# Nanobody substitutions against a DUF86 domain-containing protein

The target, a DUF86 domain-containing protein from Cyanobacteriota: MILSEGNLLIHWFMDAIHQVIRSNYALLADAIQAELMFLSTLSELIEDPTFRESIAEVIYSLGELSDTIDLQRRYLRSR

The starting nanobody (VHH): QVQLQESGGGLVQAGGSLRLSCAASGNIFRIYGMGWYRQAPGKEREFVAAIRRNGITRYADSVKGRFTISRDNAKNTVYLQMNSLKPEDTAVYYCASRNKYYWGQGTQVTVSS

Here is the predicted structure of the unmutated complex.
């Protein structure tokens, strides 16, 4: 099927927007992994059980966010 | 000394059930929540289920209602009960800590039609 010039431009803009979104999710994924590494290291060094429990809850939440981001990135790559 | 070890994989007919186990060292089990991931040949590893230290669970949409994650704190073990298995559930299943730094070696699950 031959697309009109206007339709080609719309597809190009949508592709560019998707590439920006994918790049932002990749940056966010890297930042979350760095925070997970930092918090894991901190939790292994901290002796206070209340502080360790608080860190563990943040680790759980960041792990869940990381899984959600991985799913979204996979979806965007399939388009 | 610190490790995660999966077991319970195998061959099962569609509609069947399997129970996977993941034995964790006590330090990992006490500090982190646990999760299950799977990877089919030629595909990216995907999230299946996770359980917090307090027992709160989360599931991928594709397995909700069929799979159940649970934990036994006395044995430092997390389980994945898989019911109503489908051929698309065929994959290597990995146990992991929620910080995603500790991973088991994986156990093969094959669902035949």

The site lay on the target's helices. It included a largely acidic stretch (Glu57, Glu64, Asp67, Asp70), exposed hydrophobic side chains (Leu36, Met37, Ile59, Tyr60) and the small polar Ser40. The nanobody met it with all three CDR loops and part of its framework. Residues are numbered sequentially along each chain, not by an antibody scheme.

All structures and binding effects described here were computed, not measured in a laboratory. Each design was compared with the working design, the best so far, beginning with the starting nanobody. Substitutions were always in the binder.

## 1. Lys100 to Asn

Replacing Lys100 in CDR3 with Asn was predicted to weaken binding. The lysine had formed salt bridges with target Asp67 and Asp70 and a hydrogen bond with Ser66. The variant could not be placed reliably, but a shorter, neutral amide would be a poor partner for those carboxylates.

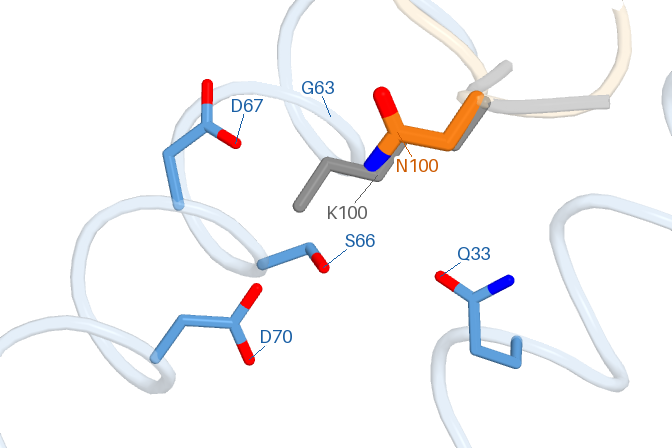
Lys100 to Asn, overlaid on the earlier pose near target Ser66, Asp67 and Asp70, with the old side chain gray, the new one orange and target residues blue. These views use one predicted model apiece and draw its polar contacts as dashes; the text goes by what most predictions agree on, which may be fewer bonds.

## 2. Tyr32 to His and Asn99 to Ser

Together, Tyr32 to His and Asn99 to Ser were predicted to weaken binding. In CDR1, Tyr32 had rested against target Ser40 and Ile59 and hydrogen-bonded to target Glu44; in CDR3, Asn99 had hydrogen-bonded to Ser40. No dependable complex emerged, and either smaller side chain might have fallen short of its partners.

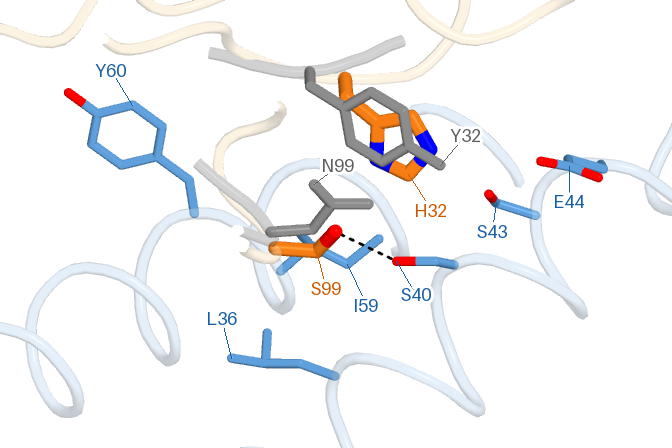
Tyr32 to His and Asn99 to Ser, near target Ser40, Glu44 and Ile59.

## 3. Gly33 to Arg and Arg52 to Lys

Weaker binding was predicted for Gly33 to Arg combined with Arg52 to Lys. Binder Gly33 had only grazed target Tyr60, while Arg52 in CDR2 lay against that ring and paired with target Glu57. The new arrangement was uncertain. Lysine preserved the charge, so crowding where glycine had been seemed the likelier problem.

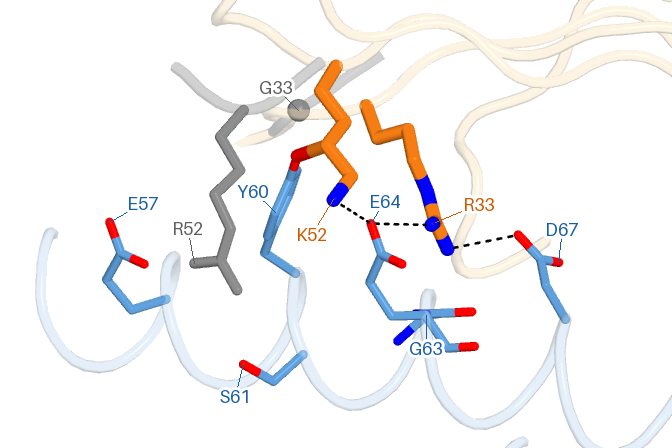
Gly33 to Arg and Arg52 to Lys, near target Glu57, Tyr60 and Glu64.

## 4. Arg58 to Tyr and Asn99 to Ile

The design carrying Arg58 to Tyr and Asn99 to Ile was predicted to bind more weakly. The substitutions removed a CDR2 positive charge beside target Glu64 and the amide that bonded to target Ser40. Either loss could have mattered, and the model offered no trustworthy structure to distinguish them.

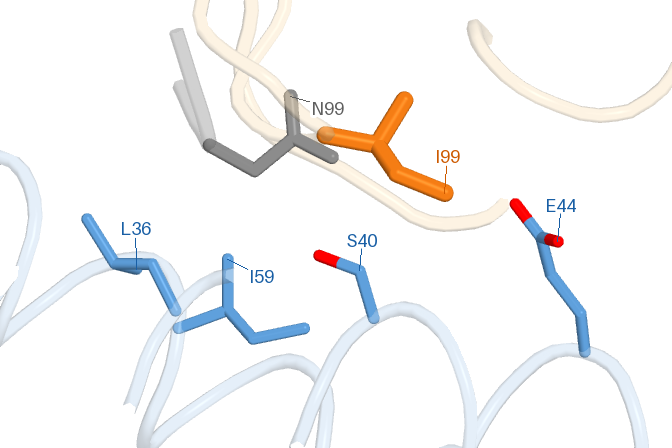
Asn99 to Ile, overlaid on the earlier pose near target Leu36, Ser40 and Ile59.

## 5. Tyr32 to His and Lys100 to Tyr

Pairing Tyr32 to His with Lys100 to Tyr was predicted to weaken binding, and left the binder's position unresolved. Tyrosine could not reproduce the lysine's salt bridges to target Asp67 and Asp70, and histidine offered target Ile59 a smaller, more polar ring. The starting nanobody remained the working design.

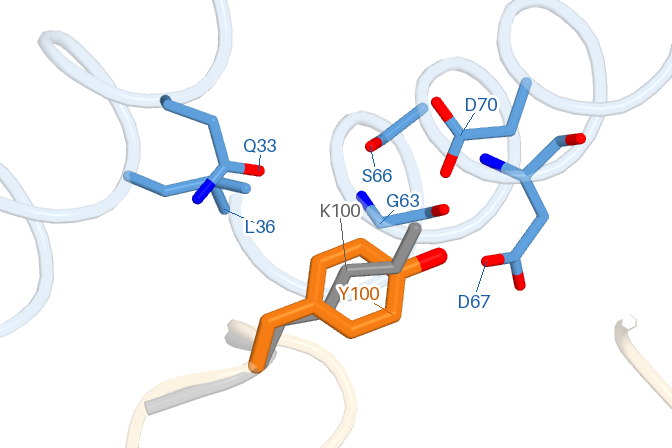
Lys100 to Tyr, overlaid on the earlier pose near target Ser66, Asp67 and Asp70.

## 6. Arg98 to Pro and Tyr101 to Phe

Two CDR3 substitutions, Arg98 to Pro and Tyr101 to Phe, left predicted binding about the same and were not kept. Proline retained contact with target Tyr60 but gave up Gly63, Glu64 and the salt bridge to Asp67. Phenylalanine still touched target Leu36 and Met37, without the hydroxyl that had bonded to the Gln33 backbone.

Binder Arg58 gained a salt bridge to Asp67, while Lys100 exchanged its hydrogen bond to Ser66 and salt bridge to Asp70 for contacts with Gly63. Gains and losses apparently balanced.

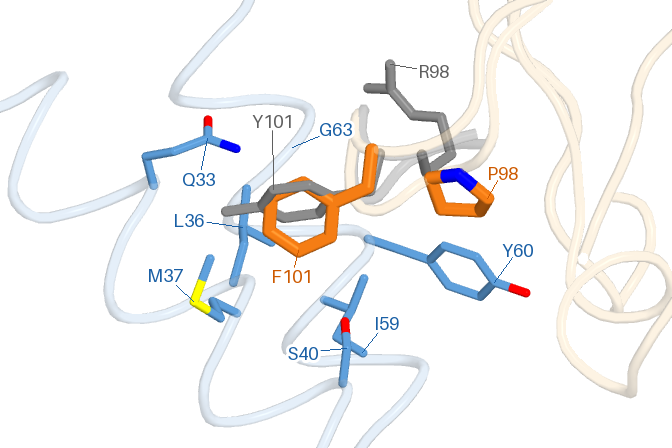
Arg98 to Pro and Tyr101 to Phe, near target Gln33, Leu36, Met37 and Tyr60.

## 7. Arg53 to His and Tyr101 to Leu

Little change in binding was predicted for Arg53 to His with Tyr101 to Leu, and neither was retained. In CDR2, histidine traded a salt bridge to target Glu53 for packing and a hydrogen bond with Tyr60. Leucine kept only the contact with target Met37, suggesting some latitude at position 101.

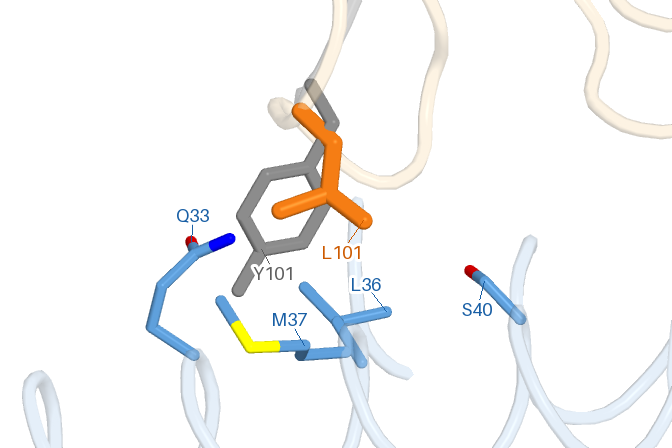
Tyr101 to Leu, near target Gln33, Leu36 and Met37.

## 8. Arg52 to Lys and Arg98 to Ser

Arg52 to Lys together with Arg98 to Ser was predicted to strengthen binding, and this became the working design. Lys52 preserved the contacts with target Glu57 and Tyr60, while Ser98 kept only Tyr60. Binder Arg58 took up a salt bridge to target Asp67, and Lys100 let go of Asp70 but gained packing and a hydrogen bond to the Gly63 backbone.

Removing Arg98 may have eased crowding among positive charges around Asp67. However, design 6 showed similar shifts without a predicted gain, so they were not a full explanation, and neither substitution could be credited alone.

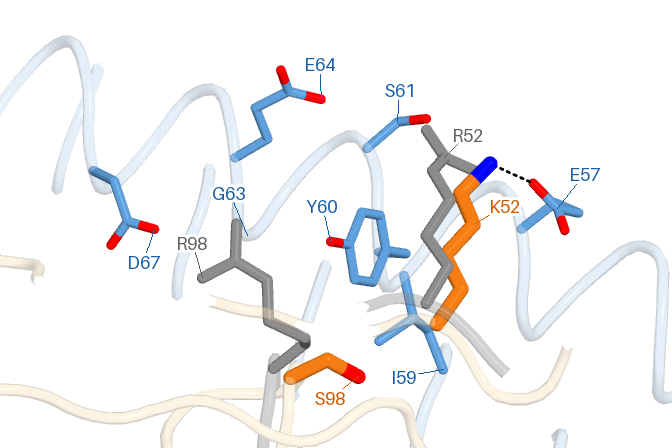
Arg52 to Lys and Arg98 to Ser, near target Glu57, Tyr60 and Asp67.

## 9. Tyr32 to Thr

On its own, Tyr32 to Thr was predicted to weaken binding greatly. No reliable binding mode was found. Threonine has a hydroxyl, but probably lacked the reach and broad surface with which tyrosine spanned target Ser40, Glu44 and Ile59.

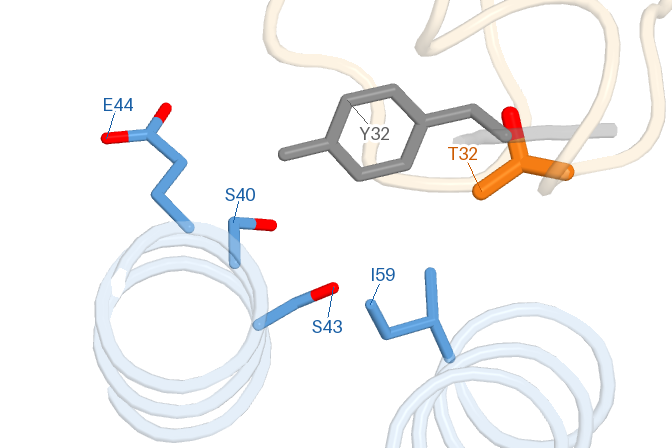
Tyr32 to Thr, near target Ser40, Glu44 and Ile59.

## 10. Ile51 to Thr and Asn99 to Arg

Much weaker binding was predicted when Ile51 became Thr and Asn99 became Arg. Ile51 in CDR2 had scarcely reached target Tyr60, whereas Asn99 both touched and hydrogen-bonded to target Ser40. The complex was poorly defined. Arginine may have been too long for that space, although threonine could also have disturbed the binder's own packing.

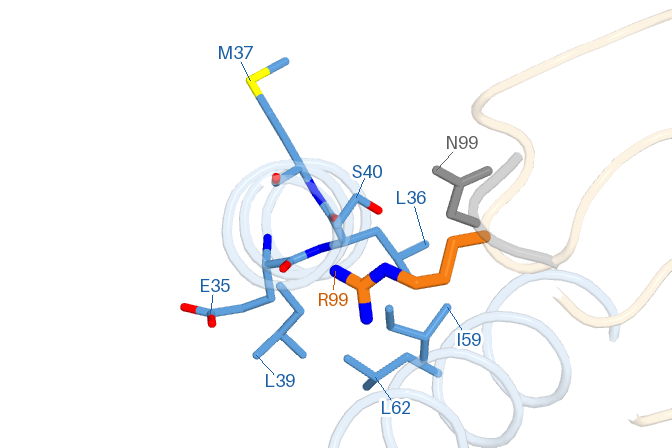
Asn99 to Arg, overlaid on the earlier pose near target Leu36, Ser40 and Ile59.

## 11. Lys100 to Tyr and Tyr102 to His

Lys100 to Tyr with Tyr102 to His was predicted to weaken binding sharply, with no convincing placement of the binder. These CDR3 substitutions removed the amine serving target Gly63 and Asp67 and the hydroxyl bonded to target Glu44. The lost charge was a plausible cause, but the histidine's share was unknown.

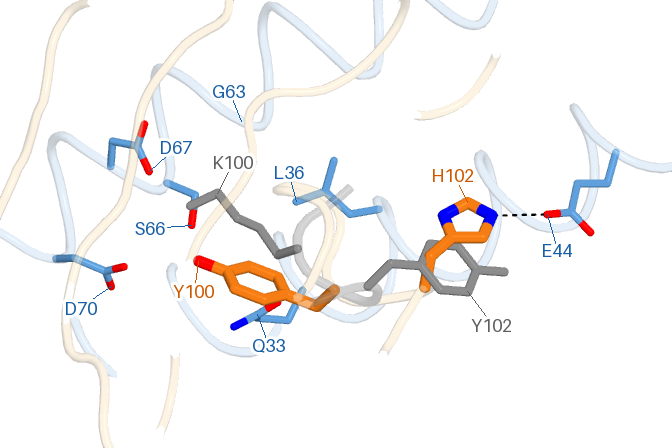
Lys100 to Tyr and Tyr102 to His, near target Glu44, Gly63 and Asp67.

## 12. Ile31 to Phe and Arg53 to Asn

Combining Ile31 to Phe with Arg53 to Asn was predicted to strengthen binding greatly, and both were carried forward. In CDR1, isoleucine had touched target Glu44; phenylalanine instead lay across target Ser43, Arg52, Ala56 and Ile59. Asn53 gave up the salt bridge to target Glu53 and found no lasting partner. Binder Tyr32 switched its hydrogen bond from Glu44 to Ser40.

Burying an aromatic ring against this largely nonpolar surface was the likeliest source of the gain, although the substitutions were not tested separately.

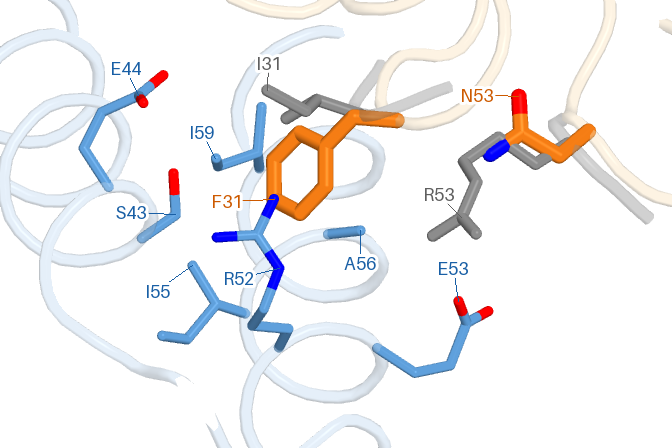
Ile31 to Phe and Arg53 to Asn, near target Ser43, Arg52, Glu53, Ala56 and Ile59.

## 13. Tyr32 to Asn

A large loss of binding was predicted for Tyr32 to Asn. Asparagine contacted target Ala56 and hydrogen-bonded to Glu57, abandoning Ser40 and Ile59. Neighboring binder Phe31 also lost its packing on Ser43, Ala56 and Ile59, which suggested that the tyrosine helped hold the loop in place.

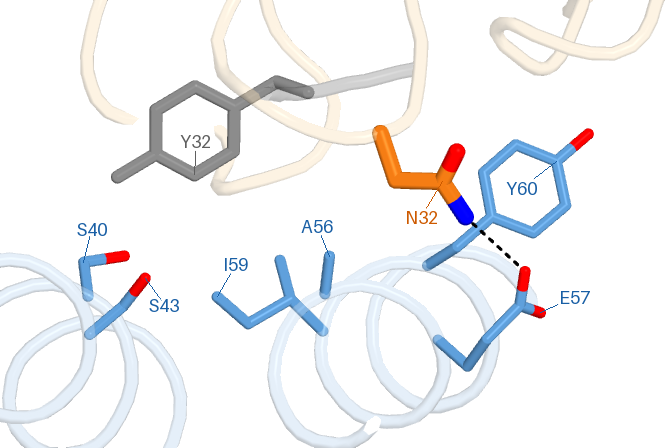
Tyr32 to Asn, near target Ser40, Ala56, Glu57 and Ile59.

## 14. Phe31 to Asp and Lys100 to Ile

Phe31 to Asp and Lys100 to Ile were jointly predicted to weaken binding severely. No credible complex resulted, and both substitutions seemed mismatched. One put a charge where a ring had covered target Ala56 and Ile59; the other put a hydrocarbon where an amine had paired with target Asp67.

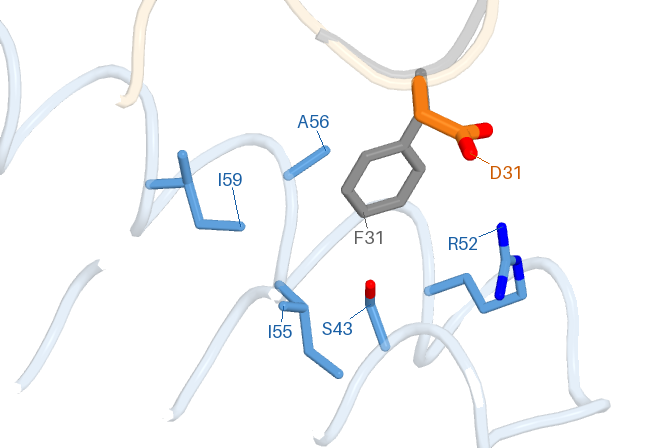
Phe31 to Asp, overlaid on the earlier pose near target Ile55, Ala56 and Ile59.

## 15. Arg30 to Ser

Changing Arg30 in CDR1 to Ser was predicted to strengthen binding, giving a new working design. Neither residue made persistent contact with the target. Binder Arg58 gained a hydrogen bond to target Tyr60, but the contacts did not explain how the substitution helped.

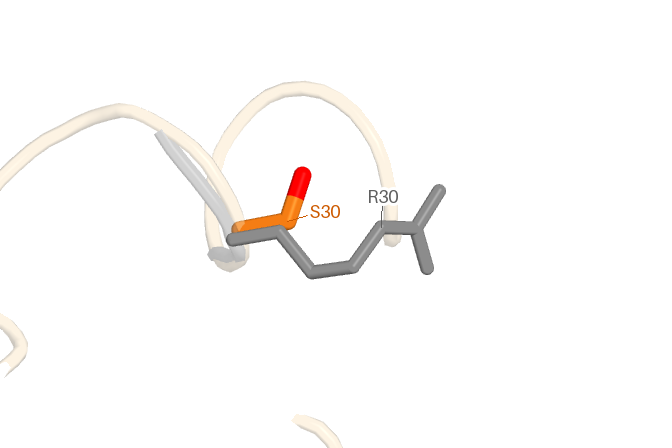
Arg30 to Ser, with no target residue close enough to be drawn.

## 16. Tyr32 to Leu and Arg58 to Tyr

Binding was predicted to be far weaker with Tyr32 to Leu and Arg58 to Tyr, and the docking was uncertain. Leucine could not supply the hydrogen bond to target Ser40. Arg58 had engaged target Tyr60, Glu64 and Asp67, an acidic setting that probably suited its charge better than a neutral ring.

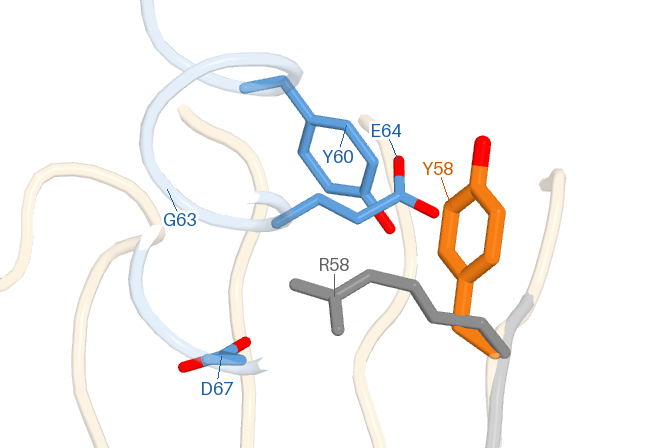
Arg58 to Tyr, overlaid on the earlier pose near target Tyr60, Glu64 and Asp67.

## 17. Asn99 to Asp

Asn99 to Asp was predicted to weaken binding markedly. Aspartate still hydrogen-bonded to target Ser40, but the backbone hydrogen bond to target Gln33 disappeared, as did binder Tyr101's packing on Met37. Because the two side chains are similar in size, the likely cause was a negative charge brought against an already acidic target.

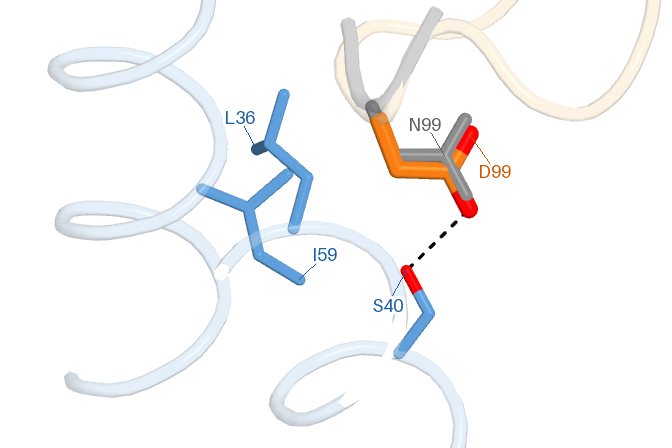
Asn99 to Asp, near target Leu36, Ser40 and Ile59.

## 18. Lys100 to Phe

Substituting Phe for Lys100 was predicted to weaken binding greatly, and gave no well-defined complex. The ring could neither donate a hydrogen bond to the target's Gly63 backbone nor pair with Asp67. As with Asn, Tyr and Ile here, the missing positive charge offered a consistent explanation.

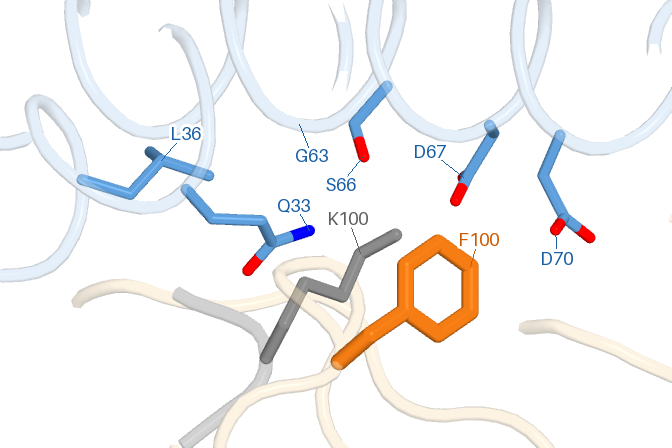
Lys100 to Phe, near target Gly63, Asp67 and Asp70.

## 19. Asn99 to Leu and Tyr101 to Trp

The combination of Asn99 to Leu and Tyr101 to Trp was predicted to bind far more weakly. Leucine lacked a polar group for target Ser40, and tryptophan added bulk where tyrosine had met target Met37. Without a reliable structure, the two effects could not be separated.

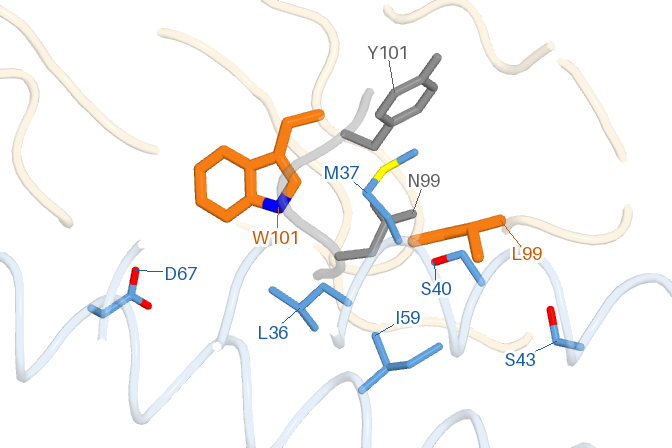
Asn99 to Leu and Tyr101 to Trp, overlaid on the earlier pose near target Leu36, Met37 and Ser40.

## The final design

Design 15 was the best overall: QVQLQESGGGLVQAGGSLRLSCAASGNIFSFYGMGWYRQAPGKEREFVAAIKNNGITRYADSVKGRFTISRDNAKNTVYLQMNSLKPEDTAVYYCASSNKYYWGQGTQVTVSS

It carried Arg30 to Ser, Ile31 to Phe, Arg52 to Lys, Arg53 to Asn and Arg98 to Ser. It was predicted to bind far more strongly than the starting nanobody, with moderate confidence in the modelled interface.

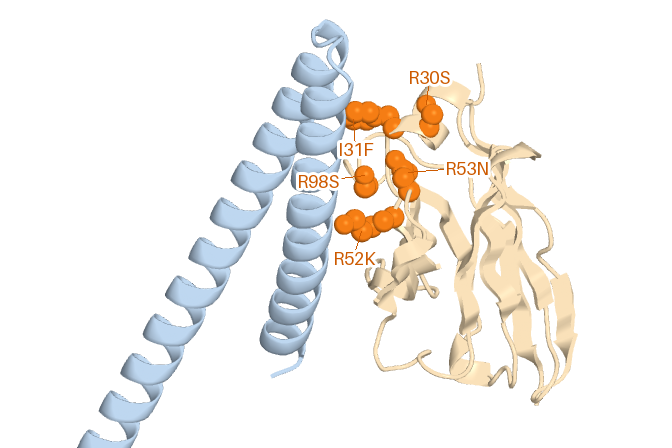
The final complex, with the target pale blue, the binder pale orange and side chains that differ from the start as orange spheres.

## What this target wants from a binder

The predictions favored two adjacent aromatic residues in CDR1: Phe31 over target Ser43, Arg52, Ile55, Ala56 and Ile59, and Tyr32 touching Ile59 while hydrogen-bonding to Ser40. At binder position 99, they favored the compact, neutral amide of Asn, also bonded to Ser40.

Positive charge was favored where it had a partner, with binder Lys52 at target Glu57, and Arg58 and Lys100 at Asp67. Arginines at binder positions 30, 53 and 98 were dispensable, and position 101 appeared to accept Phe or Leu against target Met37. In the framework, Tyr37 and Phe47 met target Asp67, while binder Glu44 and Glu46 paired with target Arg77 and Arg74, though none was varied.

The clearest predicted penalties came from shrinking Tyr32, making position 99 acidic and removing the charge at position 100.